Nanobody changes against a CsgD family regulator from Sphingomonas

A leucine on the face of a helix, surrounded by mostly polar side chains, marked the binding site on this target, a DNA-binding CsgD family transcriptional regulator from Sphingomonas. The sequence used may represent a single domain of the protein. The binder was a nanobody (VHH) of 121 residues.

Target sequence: MNFYPNVRLTSREEEVCRLVIKGLSAAEIGHCLGISARTVDQHCNNVSLKLGSENRAHMVAHLLVRGLIVITTADL

Starting binder sequence: QVQLVESGGGLVQAGGSLRLSCAASGFTFSDASMGWYRQAPGKQRELVAAISDSGDTRYADFVKGRFTISRGNAKNTVYLQMNSLSVEDTAVYYCATMLNDEVTGRQRMYWGQGTQVTVSS

Folding the sequences together gives this model.
Amino acid sequence: MNFYPNVRLTSREEEVCRLVIKGLSAAEIGHCLGISARTVDQHCNNVSLKLGSENRAHMVAHLLVRGLIVITTADL
Amino acid sequence: QVQLVESGGGLVQAGGSLRLSCAASGFTFSDASMGWYRQAPGKQRELVAAISDSGDTRYADFVKGRFTISRGNAKNTVYLQMNSLSVEDTAVYYCATMLNDEVTGRQRMYWGQGTQVTVSS
């Protein structure tokens, strides 16, 4: 159950954010997803803006605490 | 320097309308997502609406179709049309953008000074 129903990720935003959480760079994520690093950054910036987070680390904290992305040890 | 300057706030009766503007400078506006947030006394700042560089929009659930975000890229300005206002909409409204800092490359949020919206019953 999402505890913050007022903020939703698109499917692409979720894919990008999962890879950010794994520690991949924008270039690495772009390679994995077949999109440019600039497009990856645009997705991240839009997600951060929607969450009210101040930077990438803060964005990750919001994603996890709000339950927008759920991770397990397999994601590490 | 990134600057965001909000205007258009004020006092309005319930059921009324206001249009907020945010003039942006110091970055490539057409490449950036823009957002409106609000903060009422004693509450945390919350997203109202966002518009991506490609024009895709997102609204908080409490907006319920009453507000419309738009952007005028030629004027480097983002707008929030607010209709059917209620006393619960009383807050300071902030324009915001997320950019990658030119020097460090790091993601960073930039905020305007805010504009007060007061809805009287």

Residues were numbered sequentially along each chain, without an antibody numbering scheme. The leucine was target Leu49, which shared its helix with Gln42, Asn45, Asn46, Ser48 and Lys50. The site continued through a loop from Gly52 to Asn55 and on to Arg56, and also took in Asn6, Val7 and Arg8 near the target's N terminus.

All target and binder complexes were computer models, so both the structures and the binding outcomes were predictions rather than measurements. Each trial made one change to the reference, meaning the best design up to that point, and was compared with it.

Trial 1 tested p.Gly35Asp in CDR1, where the binder's glycine only grazed target Leu49. The verdict was a predicted loss of affinity. The variant could not be placed reliably on the target, so its contacts were unknown. Aspartate may have crowded the leucine while putting a charge against a nonpolar surface.

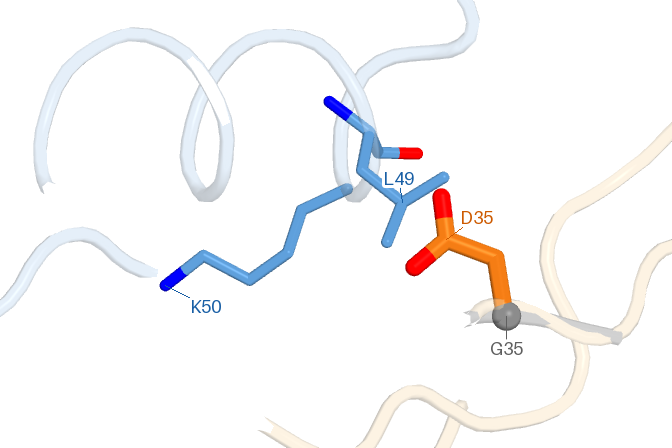
The p.Gly35Asp variant laid onto the reference pose, with the old residue in gray, the new side chain in orange, and target Leu49 and Lys50 in blue. In every panel, a dashed line is a polar contact in that particular model; a bond that most other predictions lack is treated as absent in the text.

In trial 2 the binder was modified through p.Asn100Asp, at a CDR3 asparagine that hydrogen-bonded to target Asn45. Its predicted affinity fell, and no dependable complex emerged. Aspartate has nearly the shape of asparagine but is charged and lacks its hydrogen-bond donor, which suggested that the neutral amide mattered here.

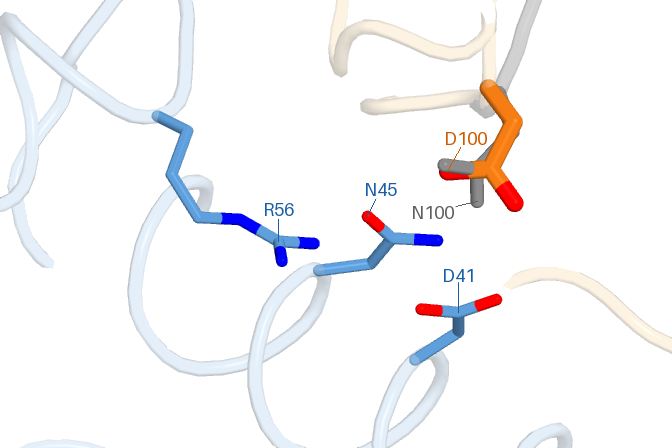
The p.Asn100Asp variant laid onto the reference pose, beside target Asp41, Asn45 and Arg56.

Trial 3 made p.Gly35Ser, again at the glycine that brushed target Leu49. Once serine was introduced, the predicted interaction weakened, and the binder's placement became uncertain. Since serine is small and uncharged, a shortage of room seemed a better explanation at this position than charge alone.

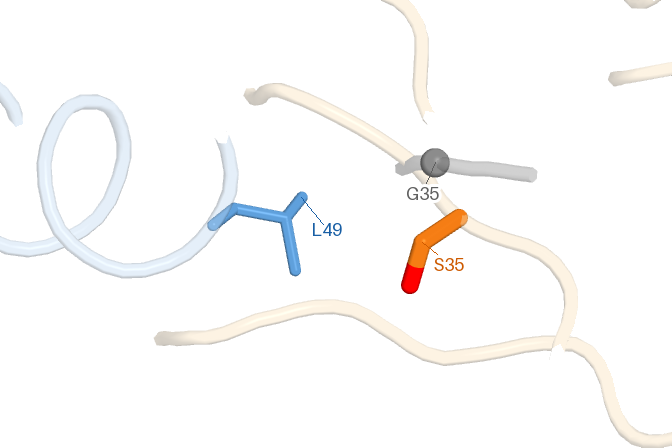
Close-up of p.Gly35Ser with target Leu49.

Trial 4 assessed p.Met109Tyr in CDR3, where the methionine lay against target Leu49 and Gly52. The verdict was a loss in computed affinity. The model settled on no clear arrangement, but a broad, rigid ring may have been unable to follow the surface as the flexible methionine had.

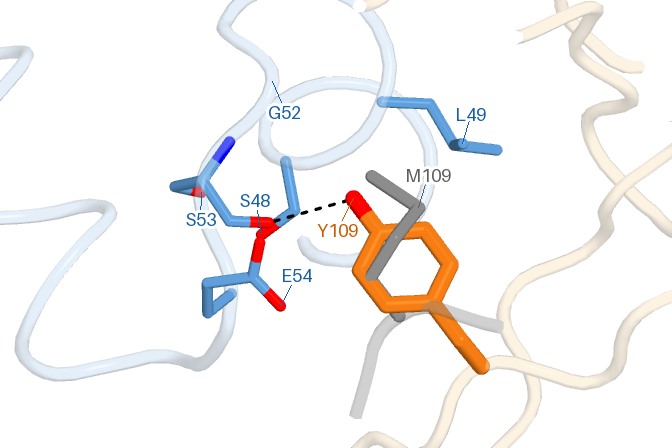
Close-up of p.Met109Tyr with target Ser48, Leu49, Gly52, Ser53 and Glu54.

Trial 5 altered CDR1 through p.Asp31Asn, replacing an aspartate that formed a salt bridge with target Arg38. Predicted affinity held about steady, and the starting design remained the reference. Asparagine hydrogen-bonded to the same arginine, while binder Gln107 gained contact with target Asn55 and Arg56. The charge pairing apparently offered little advantage over a neutral hydrogen bond.

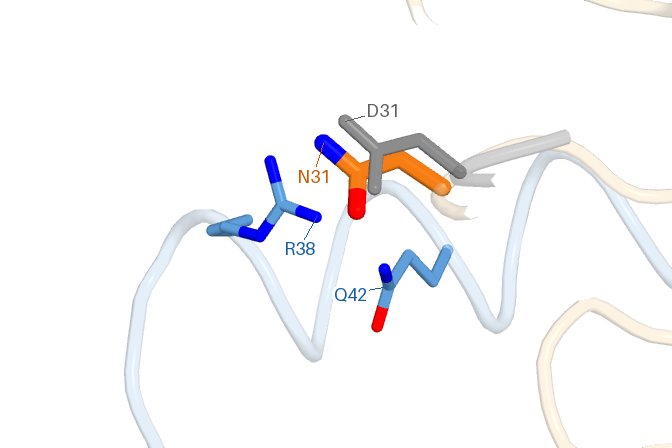
Close-up of p.Asp31Asn with target Arg38 and Gln42.

Trial 6 made p.Arg58Phe in CDR2. The arginine had rested against target Lys50, with its positive charge close to those of that lysine and target Arg8. Once phenylalanine was introduced, the predicted interaction strengthened greatly, and the variant became the reference. The ring lay against target Val7 and Lys50, and binder Gln107 picked up a contact with target Asn55. The change probably relieved electrostatic repulsion while giving the valine and the lysine's hydrocarbon stem a nonpolar neighbor.

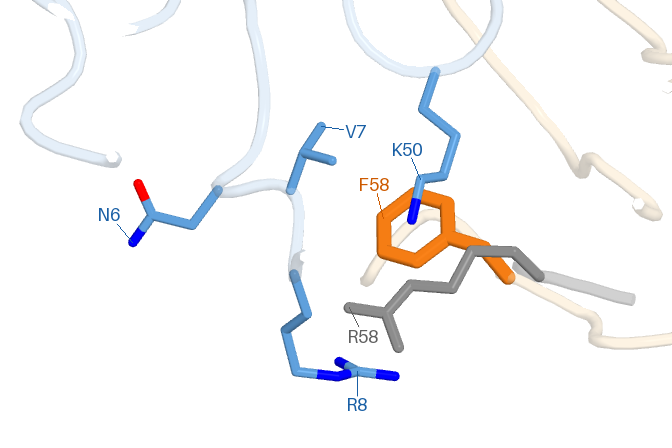
Close-up of p.Arg58Phe with target Asn6, Val7, Arg8 and Lys50.

Trial 7 tested p.Met98Val at the base of CDR3, where the methionine touched target Asn45 and Ser48. The verdict was a predicted gain, and the change was carried forward. Valine kept those contacts and added target Leu49, although binder Gln107 lost its hydrogen bond to the backbone of target Cys44 and its contact with Asn55. A compact, branched side chain plausibly fitted the helix more closely and had less flexibility to give up on binding.

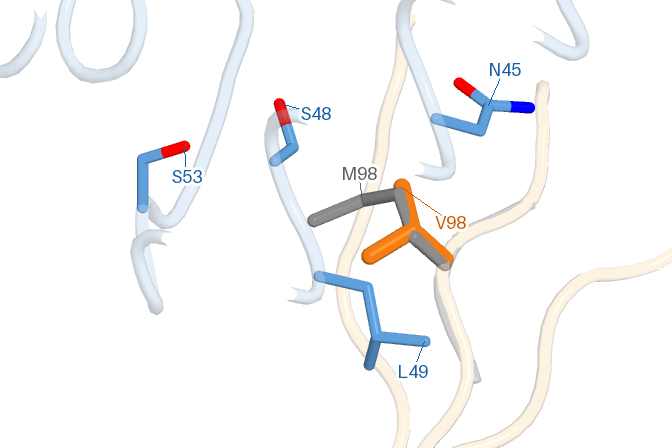
Close-up of p.Met98Val with target Asn45, Ser48, Leu49 and Ser53.

In trial 8, p.Val98Ala shortened the valine that now met target Asn45, Ser48 and Leu49. The binder's computed affinity fell, so valine stayed. Alanine still touched target Asn45 and Leu49 but no longer reached Ser48, while binder Gln107 regained its bond to the backbone of target Cys44. A lone methyl group likely left the space underfilled.

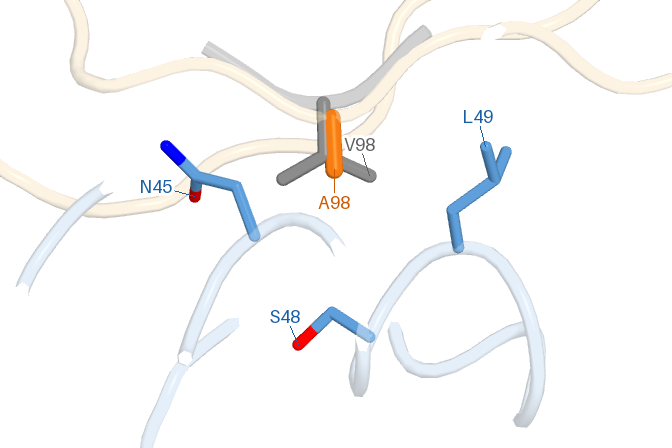
Close-up of p.Val98Ala with target Asn45, Ser48 and Leu49.

Trial 9 made p.Ser33Pro in CDR1, where the serine touched and hydrogen-bonded to target Asn46. With proline in place, the modeled interaction strengthened, and this design became the reference. The ring sat against target Asn45, Asn46 and Leu49, and binder Asp53 now hydrogen-bonded to target Asn46 and touched Gln42. Binder Gln107 traded its bonds to target Asn45 and the Arg56 backbone for one to the Arg56 side chain. Wider coverage of the helix, and perhaps a stiffer CDR1, could have accounted for the gain.

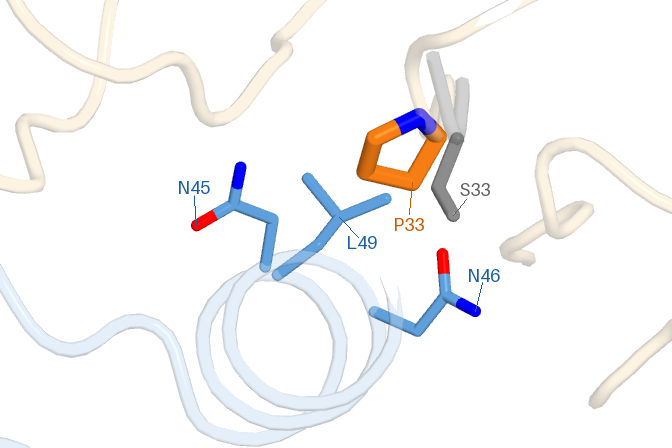
Close-up of p.Ser33Pro with target Asn45, Asn46 and Leu49.

Trial 10 assessed p.Asp53Tyr, at the CDR2 aspartate that touched target Gln42 and hydrogen-bonded to Asn46. The predicted effect was neutral, and the reference stood. Tyrosine leaned on both target residues without making the hydrogen bond, and the backbone of binder Asp31 gained a bond to target Gln42. The new contacts may have roughly repaid what was lost.

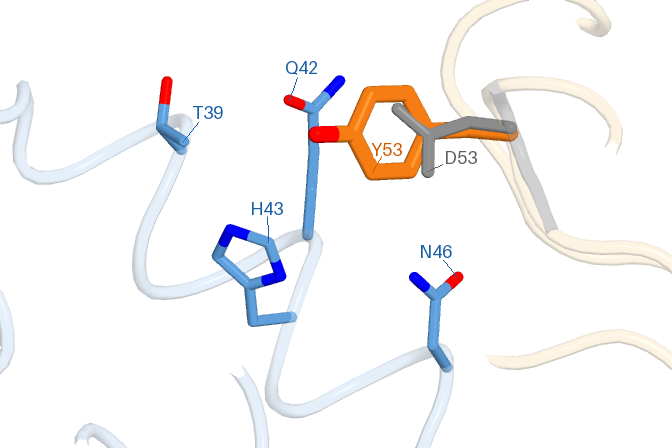
Close-up of p.Asp53Tyr with target Thr39, Gln42, His43 and Asn46.

Trial 11 modified the binder through p.Val98Gln, replacing the valine seated against target Asn45, Ser48 and Leu49. Predicted affinity dropped. Glutamine kept those neighbors and even hydrogen-bonded to the backbone of target Ser53, so the contacts alone did not explain the result. Burying a longer, polar side chain may have cost more than the bond returned, in keeping with valine's advantage over the long methionine.

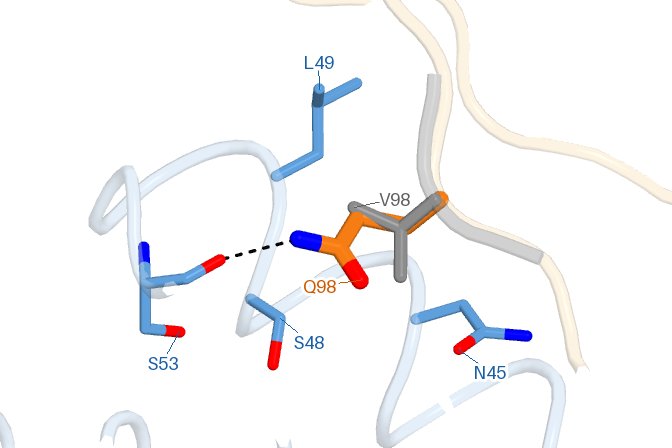
Close-up of p.Val98Gln with target Asn45, Ser48, Leu49 and Ser53.

Trial 12 made p.Met109Arg. In the reference, the methionine lay on target Leu49 and Gly52, and its backbone hydrogen-bonded to that of target Glu54. Once arginine was introduced, the predicted interaction persisted at about the same strength, and methionine was retained. Arginine still covered target Leu49 and Gly52, and bonded to the target backbone at Ser48, Leu49 and Ser53. Binder Tyr37 lost its close packing with target Gly52, and binder Gln107 switched from the target's Arg56 side chain back to Asn45 and the Arg56 backbone. The position seemed to accept long, flexible chains more readily than a ring, though tyrosine had been tried on an earlier reference.

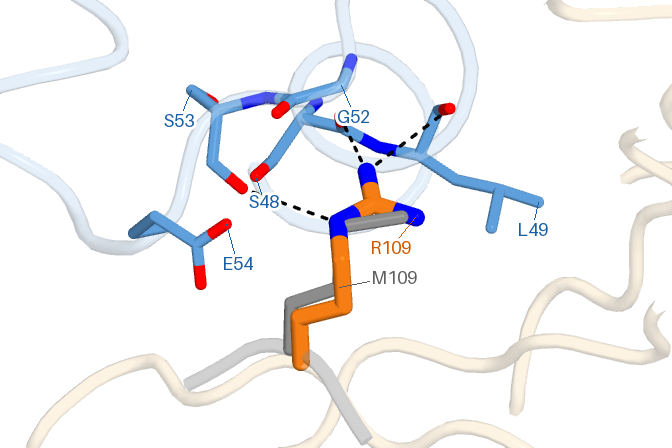
Close-up of p.Met109Arg with target Ser48, Leu49, Gly52, Ser53 and Glu54.

Trial 13 tested p.Phe58Leu, where the ring by then touched target Asn6, Val7 and Lys50. The computed verdict was neutral, and phenylalanine stayed. Leucine met target Val7 and Lys50 but not Asn6, and binder Asp53 lost contact with target Gln42. An aromatic ring therefore appeared unnecessary at this patch.

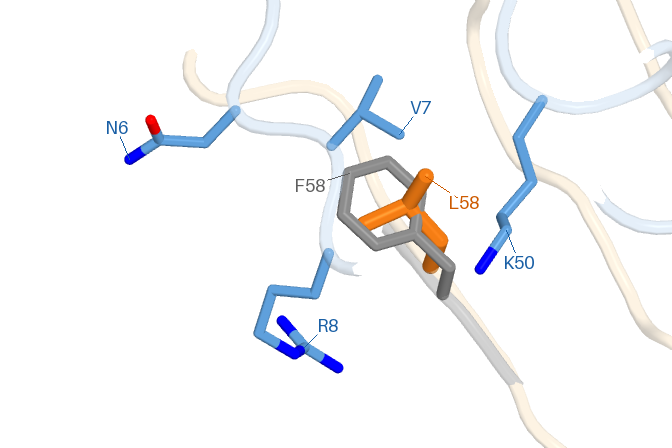
Close-up of p.Phe58Leu with target Asn6, Val7, Arg8 and Lys50.

In trial 14, CDR3 was altered through p.Gln107Tyr. The glutamine had hydrogen-bonded to target Ser48 and Arg56 and rested against the arginine. Predicted affinity fell sharply. Tyrosine bonded to target Ser48, Ser53 and the Asn55 backbone, and touched Ser48, Glu54, Asn55 and Arg56. Binder Asp53 gained a bond to target Gln42, but binder Tyr37 lost its packing with target Gly52, and binder Met109 lost its backbone bond to target Glu54. Despite its own extensive contacts, the bulky ring may have wedged the target loop away from the rest of the binder.

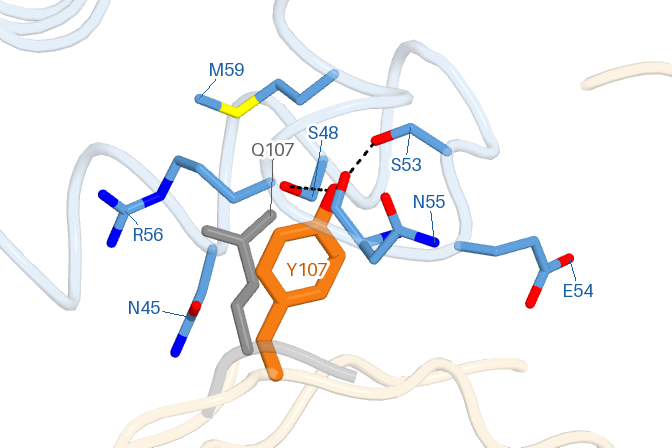
Close-up of p.Gln107Tyr with target Ser48, Ser53, Glu54, Asn55 and Arg56 among the residues drawn.

Trial 15 made p.Val103Ser, at a CDR3 valine with no lasting contact with the target. After the swap, the modeled interaction was essentially unaltered, and the reference was kept. Serine found no consistent partner either, so the position probably lay outside the working interface.

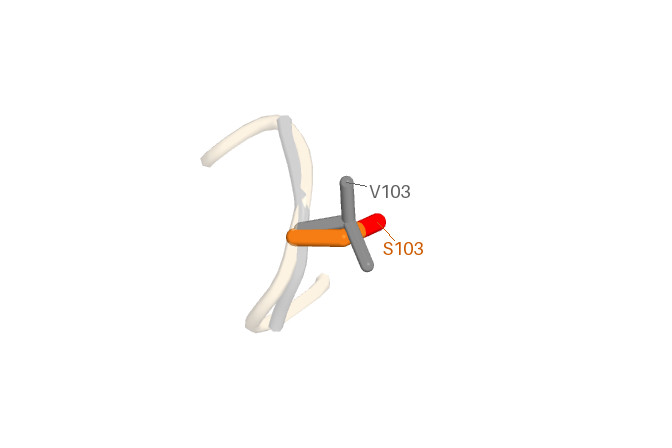
Close-up of p.Val103Ser, with no target residue near enough to be drawn.

Trial 16 assessed p.Leu99Tyr in CDR3, where the leucine only skimmed target Asn45. The prediction was neutral, and the change was not adopted. Tyrosine made equally little contact with that asparagine, although binder Met109 came to rest against target Glu54. The added bulk was presumably directed away from the target.

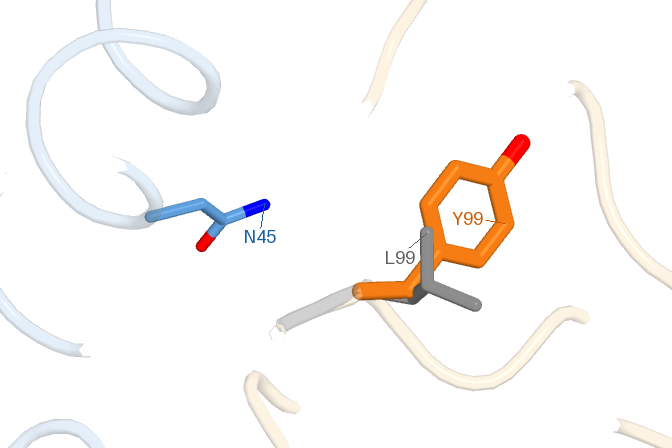
Close-up of p.Leu99Tyr with target Asn45.

Trial 17 modified CDR2 through p.Ser52Thr, at a serine that just reached target Asn46. Expected affinity held about level, and serine stayed. Threonine made fuller contact with the asparagine, binder Ala50 met target Leu49, and binder Met109 met target Ser53. Meanwhile, binder Asp53 shifted its hydrogen bond from target Asn46 to Gln42 and stopped packing against the latter. The extra methyl group seemed to rearrange contacts without a net benefit.

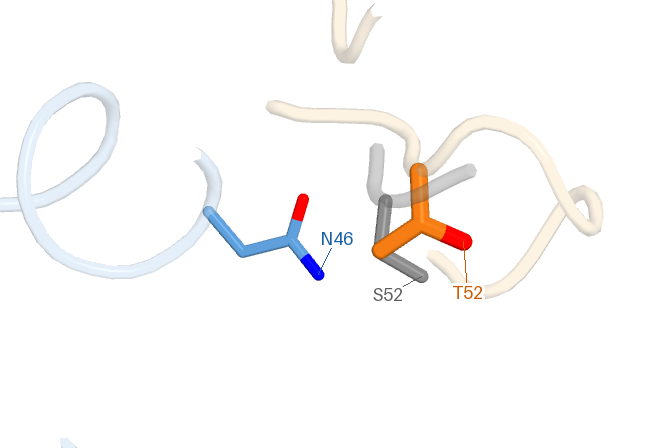
Close-up of p.Ser52Thr with target Asn46.

Trial 18 made p.Gly35Phe, at the glycine lightly touching target Leu49. Once phenylalanine was introduced, the predicted interaction weakened severely, and the model gave no trustworthy placement. The largest residue tried here thus brought the largest loss, supporting the inference that the target's leucine needed the space left open by glycine.

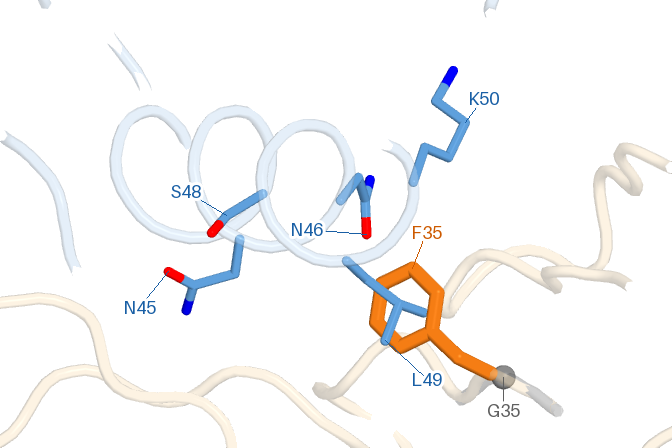
The p.Gly35Phe variant laid onto the reference pose, beside target Asn45, Asn46, Ser48, Leu49 and Lys50.

Trial 19 tested p.Phe58His, replacing the ring that lay against target Asn6, Val7 and Lys50. The verdict on predicted affinity was neutral, and the reference stood. Histidine touched target Val7, Arg8 and Lys50, while binder Met109 lost its backbone bond to target Glu54. Histidine is mostly uncharged at neutral pH, so its parity with phenylalanine and leucine suggested that removing the arginine's charge had mattered more than the exact replacement.

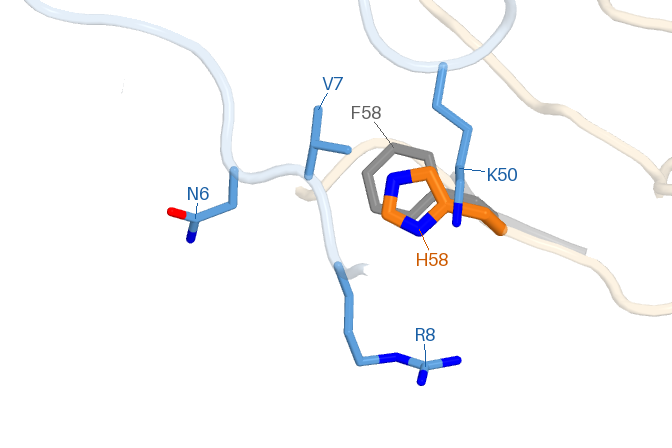
Close-up of p.Phe58His with target Asn6, Val7, Arg8 and Lys50.

The best design overall was the reference reached in trial 9, carrying p.Ser33Pro/p.Arg58Phe/p.Met98Val. It was predicted to bind far better than the starting design, and its interface was modeled with confidence.

Final binder sequence: QVQLVESGGGLVQAGGSLRLSCAASGFTFSDAPMGWYRQAPGKQRELVAAISDSGDTFYADFVKGRFTISRGNAKNTVYLQMNSLSVEDTAVYYCATVLNDEVTGRQRMYWGQGTQVTVSS

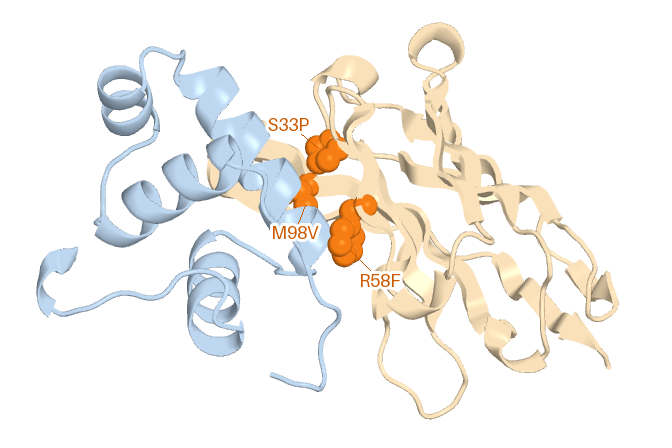
The whole final complex, with the target in pale blue, the binder in pale orange, and the side chains that differ from the start as orange spheres.

Taken together, the predictions favored a close, largely nonpolar fit around target Leu49. On the binder, that meant proline at 33, glycine at 35 to leave room, and valine at 98, which outperformed both a smaller residue and longer ones. Position 109 suited a long, flexible chain such as methionine or arginine. The largest predicted gain came at binder position 58, facing target Val7, Arg8 and Lys50, where a sizable uncharged side chain was preferred and phenylalanine, leucine and histidine served about equally.

For the polar contacts, the predictions favored neutral amides: binder Asn100 against target Asp41 and Asn45, and binder Gln107 against target Ser48 and Arg56. In the binder's framework, Tyr37 bonded to the target backbone at Leu49 and Gly52, and Leu47 lay against target Lys50, though neither was varied. Binder positions 31, 52, 53, 99 and 103 each tolerated the one change tried.

The features to avoid in the binder, according to the models, were a positive charge at 58, a side chain at 35, an acid at 100, an undersized or long polar residue at 98, and a bulky ring at 107 or 109. Added hydrogen bonds did not by themselves raise predicted affinity, which appeared to depend more on matching the size and charge of each side chain to its patch of the target.